Client: My target is an IclR family transcriptional regulator domain-containing protein from Pseudomonadota, possibly just one domain of it. How does my starting minibinder sit on it?

Target: MPALRAFNALCGENCFLAVPCGTRAYLTLDALDGEGRALDQPVNERRDALTTSAIGKIFLAHTPALARRLRQAGALPAALDSELPTIGEQGFAFDLQASQARLNCFALPLRLRGRMVAALGASGPADRLDPSLMRHLARRSMRELFDLVKC

Starting design: MVFSDRDIAEEILEKLKKSLGNESVLKFMVKNMPDDEYFEEVGIDKEKWKNALDRLLKANDPESRKKIIEFIHKFYEKYLSYILNEDKKSS

In silico complex, binder last:
């Protein structure tokens, strides 16, 4: 069973599998809706995708060279820069309606032998997928699907 | 442990290959080259890699498009294999 499918079944929300792609973005490889059906075009092409999305924050927190590159270019907001160590330590990141109004997202790293190589994300209505629920789902996912201890 | 490292790597590679079949995704991926760190870890000469890709892009025909997809997929296959077999490469 694909990890994306297991994550989707646990969350019951739209879910995404993504990889880092360059210095300004990431690539969504696959996406499922809350009922496990394929979503057609999960491409995130916004110029601020790395700094506002939950998936982007996961990549920034786990790729120091990427964060440095954005910082040097003046593209890493100070508030986010301060958040990166916490994201790395807790093992998940949130997007609280920053990418889109009324939409909350959270993300987790996918690791091979301890190294982050991709991320899983989930998004849903902010009034349903609130921060308390997202924290619960993130921690449940880390424990039940990936046998992860906090970073 | 629900998912093995190999299961995760296989899923990423399979989904990457499928995604690159979409022209918008392929174009996006070509524009956003892998970081230098990735090239150094797998021992691929970044300039030679970029030059080979540029030649395929200039050809601009259906067979070259298939080769571009395979070229990018092979890079990521090598990178993920390197991570999975780090002990073997270190010894």
């Amino acid at each position: 069973m694909p990890a994306l499918r297991a994550f989707n079944a646990l969350c019951g929300e739209n879910c995404f599998l993504a990889v880092p792609c360059g210095t300004r973005a990431y690539l969504t490889l696959d996406a499922l809706d809350g009922e496990g059906r394929a979503l057609d075009q999960p491409v995130n092409e916004r110029r601020d995708a790395l700094t506002t999305s939950a998936i982007g924050k996961i990549f920034l927190a786990h790729t120091p060279a990427l964060a440095r590159r954005l910082r040097q270019a003046g593209a890493l907001p100070a508030a986010l820069d301060s958040e990166l160590p916490t994201i790395g330590e807790q093992g998940f990141a949130f997007d609280l309606q920053a990418s889109q109004a009324r939409l909350n997202c959270f993300a987790l790293p996918l690791r091979l032998r301890g190294r982050m190589v991709a991320a899983l994300g989930a998004s849903g209505p902010a009034d349903r997928l609130d921060p308390s629920l997202m924290r619960h789902l993130a921690r449940r996912s880390m424990r039940e699907l990936f046998d992860l201890v906090k970073c | 442990m629900v998912f093995s490292d190999r299961d995760i790597a296989e899923e990423i590679l399979e989904k990457l290959k499928k995604s690159l079949g979409n022209e918008s995704v392929l174009k996006f991926m070509v524009k956003n080259m892998p970081d230098d760190e990735y090239f150094e870890e797998v021992g691929i000469d970044k300039e030679k890699w970029k030059n080979a890709l540029d030649r395929l892009l200039k050809a601009n025909d259906p067979e070259s498009r298939k080769k571009i997809i395979e070229f990018i997929h092979k890079f990521y296959e090598k990178y993920l294999s390197y991570i999975l077999n780090e002990d073997k490469k270190s010894s």

Consultant: The structures and binding effects here all come from computation, not measurement. The binder's Phe3 lies against the target's N-terminus, Leu145 and Phe146. Helix 1 runs from target Leu112 to Leu29 and Asp30, helix 2 covers target Cys21 and Leu27, and helix 5 meets target Leu112 and Val117. Acidic binder residues pair with target Arg69, Arg113 and Arg115.

Client: If F28D/L80E were made in the first round, would binding suffer?

Consultant: Yes, predicted binding would suffer badly. Binder Phe28 rests on target Cys21, Ala25, Tyr26 and Leu27, and binder Leu80 on target Leu112 and Val117. Neither replacement holds a steady contact. These largely nonpolar patches probably cannot repay the cost of stripping water from a carboxylate.

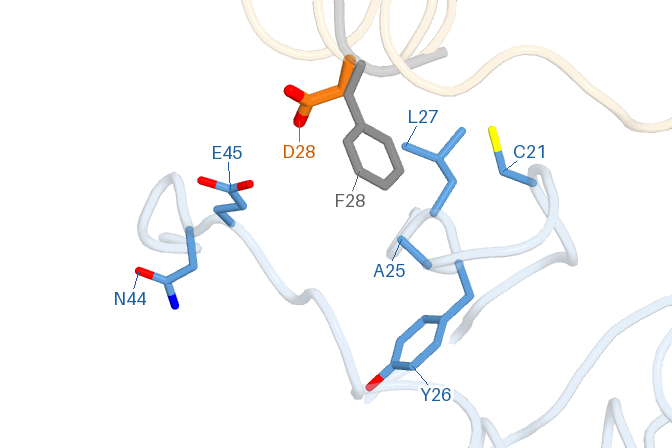
F28D near target Cys21, Tyr26 and Leu27, with the old side chain gray, the new one orange and target residues blue. Each close-up shows one of several predicted models, with close polar atoms joined by dashes; the text counts only contacts that most of the models share.

Client: Does E11K/K15Q do anything to binding at all?

Consultant: Yes, it greatly weakens predicted binding. Binder Glu11 hydrogen-bonds to the backbone of target Ala3 and Leu4, whereas lysine only rests on target Pro2. Gln15 gives up Lys15's salt bridge to target Asp30 and its contact with target Leu17. Either loss could be responsible.

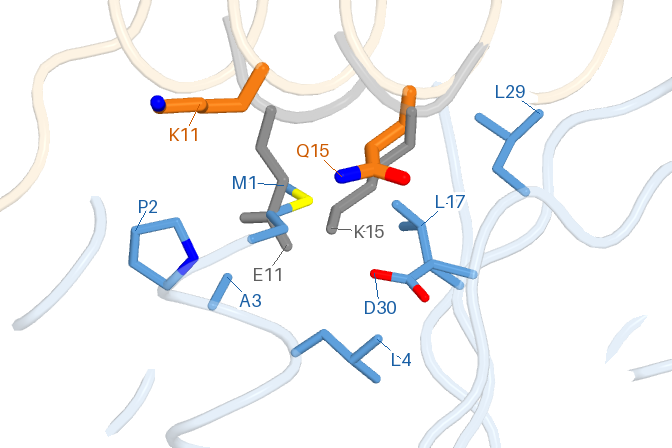
E11K/K15Q with target Pro2, Ala3, Leu4, Leu17 and Asp30.

Client: Does D5K/E37R compromise recognition of the target?

Consultant: No, predicted recognition is essentially unaffected. Binder Lys5 still lies against target Leu112 and Arg113, though without aspartate's hydrogen bond to the Arg113 backbone, so that bond seems dispensable. Binder Glu37 only grazed the target, and arginine finds no lasting partner. The starting design stays.

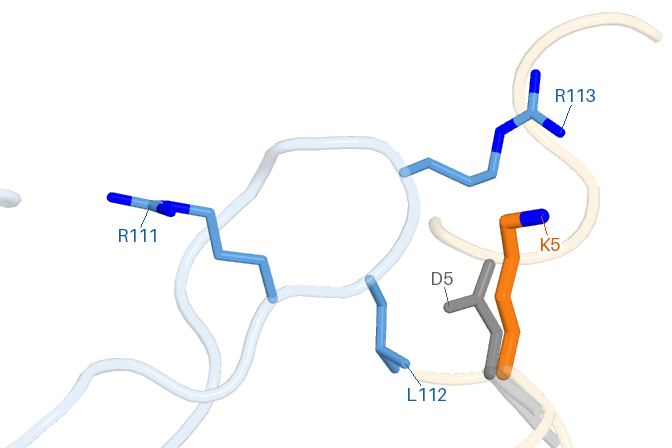
D5K beside target Leu112 and Arg113.

Client: What verdict would you give A9E/E11M for binding the target?

Consultant: Neutral; predicted binding is about flat, so it isn't kept. Binder Glu9 only brushes target Leu112, where alanine sat snugly. Met11 loses the backbone hydrogen bonds but spreads over target Pro2, Ala3, Leu4 and Leu17, so nonpolar contact may compensate.

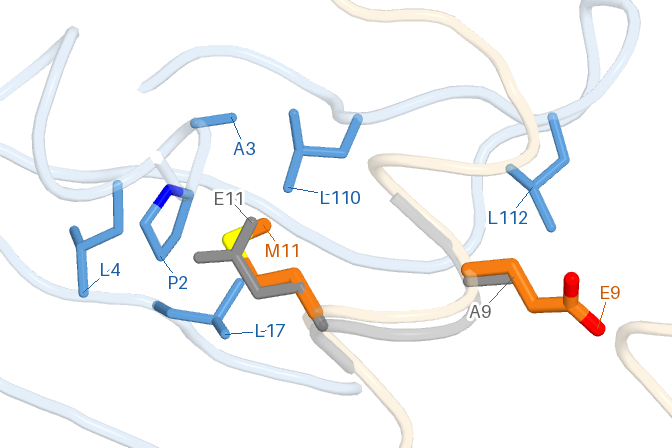
A9E/E11M with target Pro2, Ala3, Leu4, Leu17 and Leu112.

Client: With D5H/N22F, would binding suffer?

Consultant: Yes, severely, in the prediction. Binder Asp5 lay against target Leu112 and Arg113, and binder Asn22 had no steady partner. The variant cannot be placed reliably on the target, so contacts offer no explanation.

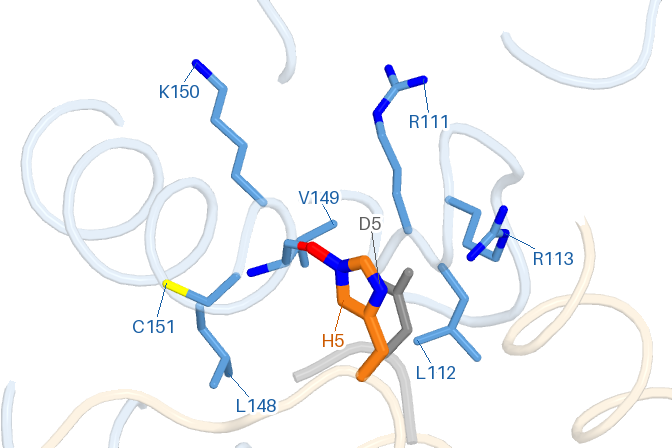
D5H with target Arg111, Leu112 and Arg113.

Client: Does E11K/E41D affect binding at all?

Consultant: Yes, it weakens predicted binding. Binder Asp41 preserves the salt bridge to target Arg115, but Lys11 touches only target Met1. I suspect the lysine: exposed backbone NH groups at the start of a helix, as at target Ala3 and Leu4, suit a carboxylate better than a positive charge.

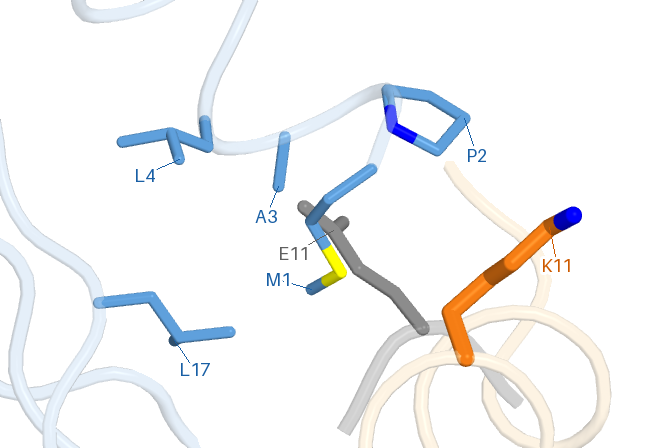
E11K near target Met1, Pro2, Ala3 and Leu4.

Client: Does I8A/F28Y compromise recognition?

Consultant: Yes, predicted recognition is compromised. Binder Ile8 nestles against target Leu110 and Leu112, while alanine hardly reaches Leu112. Tyr28 keeps target Cys21 and Leu27 but loses Ala25 and Tyr26. Thinner hydrophobic packing at either site could explain the drop.

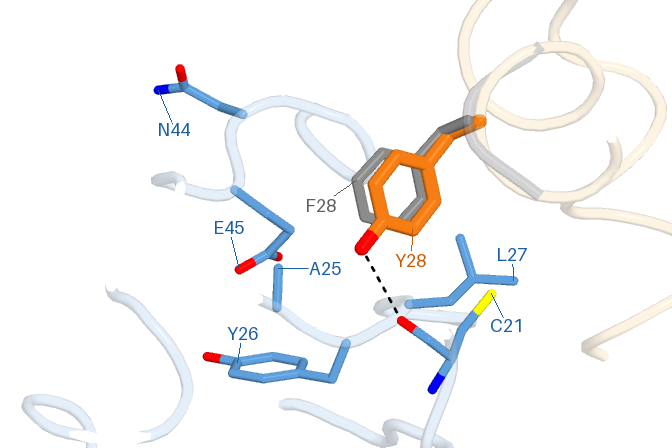
F28Y with target Cys21, Ala25, Tyr26 and Leu27.

Client: And your verdict on N22T/I83L?

Consultant: Neutral; computed binding hardly moves, and the starting design stands. Binder position 22 still has no steady contact. Leu83 lets go of target Leu112 but stays against Arg115, so this position appears to tolerate a differently branched hydrophobe.

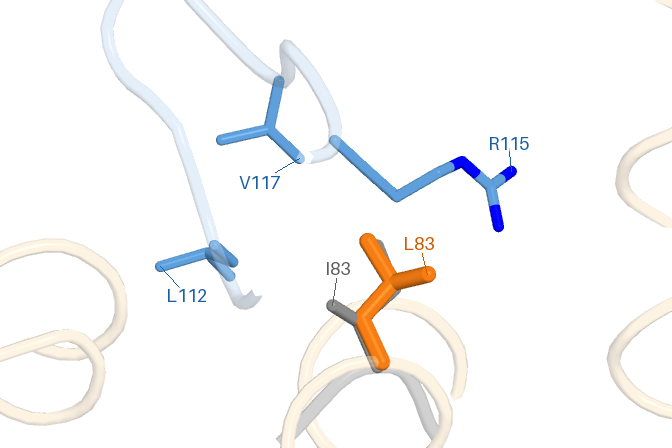
I83L beside target Leu112, Arg115 and Val117.

Client: If M1S/D87N were made, would binding suffer?

Consultant: No, predicted binding would actually improve, making this the best design so far. Binder Met1 had no lasting contact, but serine settles on target Phe146, and binder Val2 gains a backbone-to-backbone hydrogen bond with target Leu145. Asn87 gives up the salt bridge to target Arg113. The better-seated N-terminus plausibly outweighs that loss, though neither change appears alone. Both carry forward.

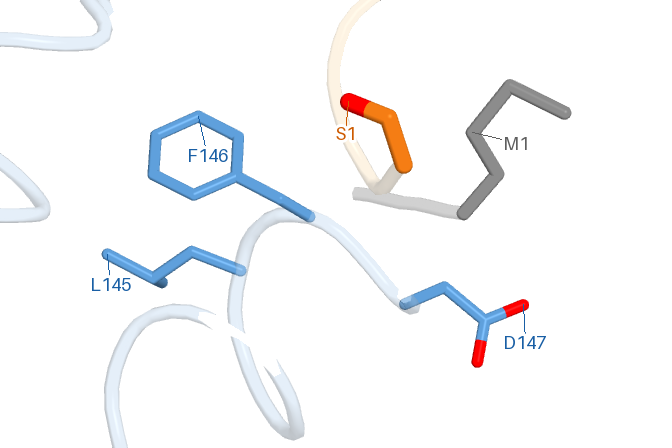
M1S next to target Leu145, Phe146 and Asp147.

Client: On that design, does S19Y/N22E do anything to binding?

Consultant: Yes, it sharply weakens predicted binding. Binder Ser19 hydrogen-bonds to the backbone of target Leu29. Tyrosine trades that for packing on target Leu29 and Val43, while binder Glu22 finds no partner. The ring may be too large to make serine's close approach.

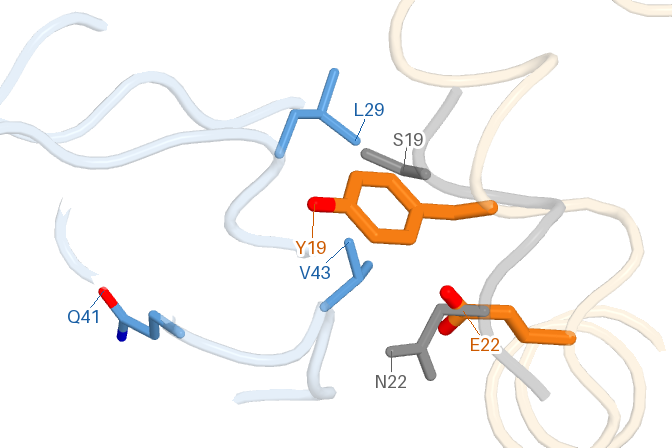
S19Y/N22E with target Leu29, Gln41 and Val43.

Client: Does E37D/N51K compromise recognition?

Consultant: No, predicted recognition is much the same, and the pair isn't kept. Binder Glu37 skims target Thr63 and Ala65, and aspartate skims just Ala65. Binder position 51 makes no steady contact either way, so little seems to be at stake.

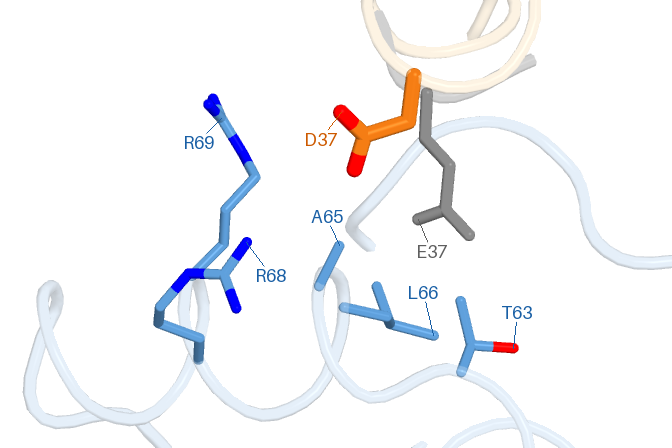
E37D near target Thr63, Ala65 and Arg69.

Client: How would you judge V2E/E86S?

Consultant: Neutral; predicted binding is level, so the best design so far is unchanged. Binder Glu2 keeps valine's packing and backbone hydrogen bond with target Leu145, as a main-chain bond needs no particular side chain. Binder position 86 exchanges a salt bridge with target Arg115 for a backbone hydrogen bond to target Arg113.

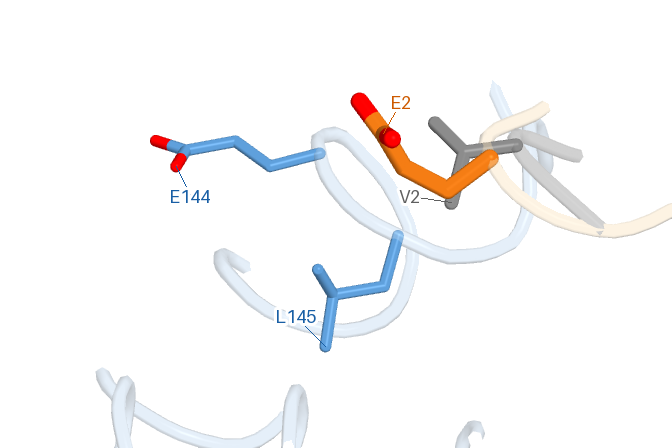
V2E alongside target Glu144 and Leu145.

Client: Would binding suffer under D5L/A9L?

Consultant: Yes, predicted binding would fall steeply. Binder Leu5 keeps target Leu112 but loses Arg113. Leu9, despite being larger than alanine, loses Leu112, and binder Ile8 slips off target Leu110. Perhaps the pair unsettles helix 1; a hydrophobic neighbour evidently doesn't guarantee that leucine fits.

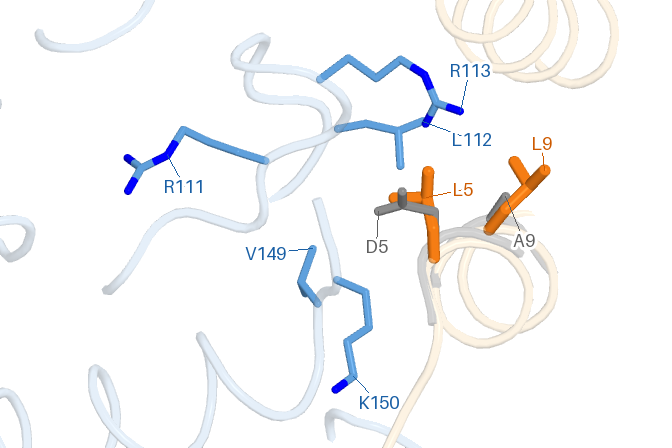
D5L/A9L with target Arg111, Leu112 and Arg113.

Client: Does S19Y/N87G make any difference to binding?

Consultant: Yes, it weakens predicted binding by a wide margin. Binder Tyr19 leaves target Leu29 for Pro42 and Val43, while Gly87, like asparagine, only grazes target Arg113. The binder shifts, its Ser1 leaving target Phe146 and its Phe28 leaving target Cys21. Tyrosine's bulk seems the likelier cause.

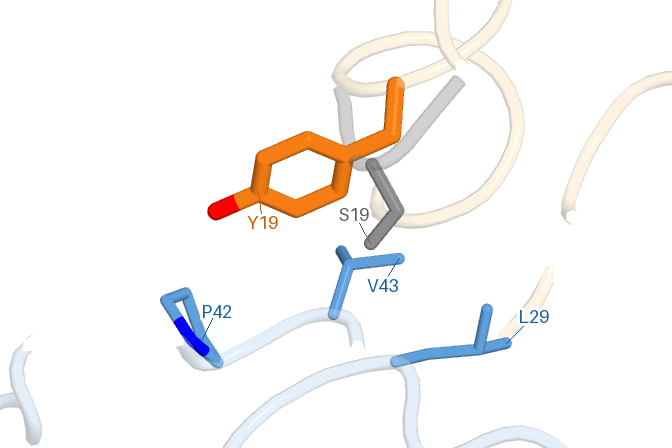
S19Y with target Leu29, Pro42 and Val43.

Client: Does D35Q/E41W compromise recognition of the target?

Consultant: No, predicted recognition improves, and this becomes the best design so far. Binder Asp35 paired with target Arg69; glutamine instead lies on target Pro20 and hydrogen-bonds to the Gly22 backbone. Binder Met33 also bonds to Gly22, backbone to backbone, and binder Asp36 takes over Arg69. Trp41 replaces a salt bridge with packing on target Arg115, and aromatic rings generally suit arginine's flat, charged end. Either change could drive the gain, and both carry forward.

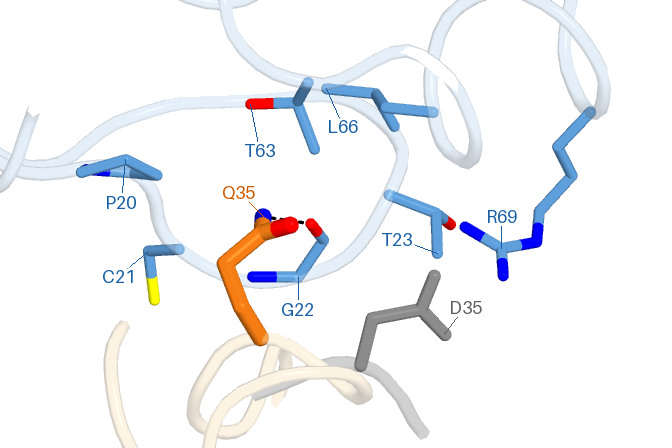
D35Q with target Pro20, Gly22 and Arg69.

Client: From there, what verdict would you give S19Y/K46R?

Consultant: Strongly unfavourable; predicted binding goes far down. Binder Tyr19 covers target Leu27, Thr28 and Leu29 without serine's hydrogen bond, and binder Ile8, Ile12 and Lys15 lose contact with target Leu112, Ala118 and Leu17, respectively. Binder position 46 has no steady contact before or after. Tyr19 has accompanied a large drop with each partner change, suggesting it pries helix 1 out of place.

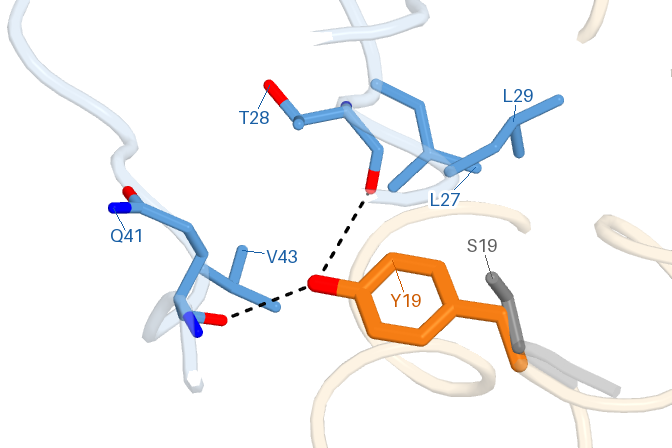
S19Y with target Leu27, Thr28 and Leu29.

Client: If K15F/E37R were made, would binding suffer?

Consultant: Yes, predicted binding would suffer heavily. Binder Phe15 still touches target Leu17, Leu29 and Asp30, but cannot form the salt bridge. Binder Arg37 has no steady partner and was tolerated earlier alongside D5K. That points to position 15, where the variant with glutamine also lacked the charge and fell sharply.

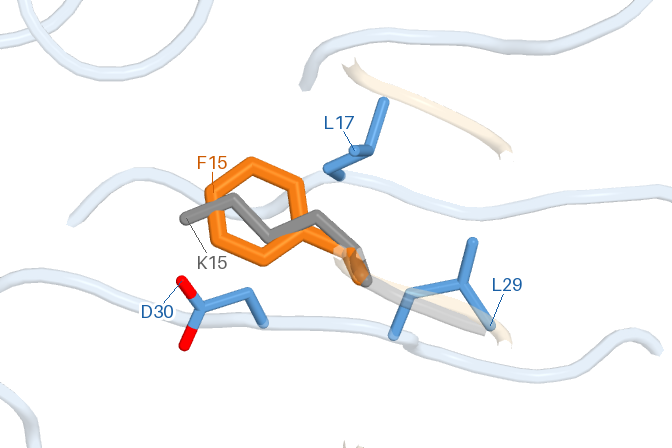
K15F against target Leu17, Leu29 and Asp30.

Client: Which design comes out best overall?

Consultant: The one carrying M1S/D35Q/E41W/D87N. It is predicted to bind better than the start, with a confidently modelled interface.

Final design: SVFSDRDIAEEILEKLKKSLGNESVLKFMVKNMPQDEYFEWVGIDKEKWKNALDRLLKANDPESRKKIIEFIHKFYEKYLSYILNENKKSS

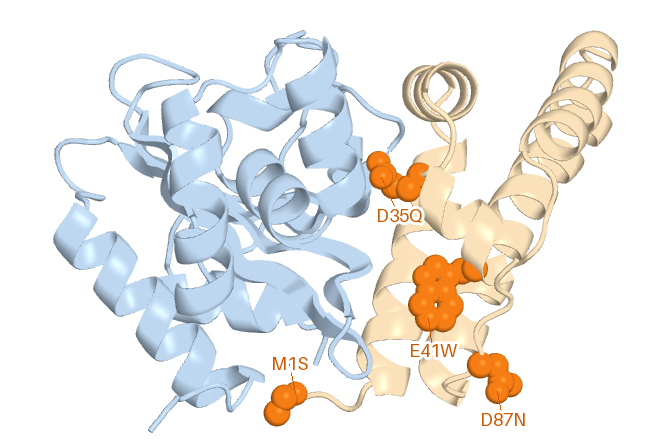
The whole final complex, target pale blue and binder pale orange, with side chains that differ from the start as orange spheres.

Client: So what does this target want from a binder?

Consultant: The predictions favor a hydrophobic core: binder Phe3 on target Leu145 and Phe146, Ile8 and Leu80 around target Leu112, and Phe28 over target Cys21 and Leu27. They favor a positive Lys15 facing target Asp30, a small Ser19 bonding to the target Leu29 backbone, and glutamate or methionine at binder position 11. At the edges, they favor Ser1 with Asn87 and Gln35 with Trp41, which bring new backbone bonds and packing, while individual salt bridges to the target's arginines look replaceable. Binder positions 2, 37, 51 and 86 appear forgiving.

Since changes came in pairs, blame is inferred. Still, the predictions argue against acids at binder positions 28 and 80, Ala8 with Tyr28, lysine at 11, an uncharged residue at 15, tyrosine at 19, leucines together at 5 and 9, and His5 with Phe22.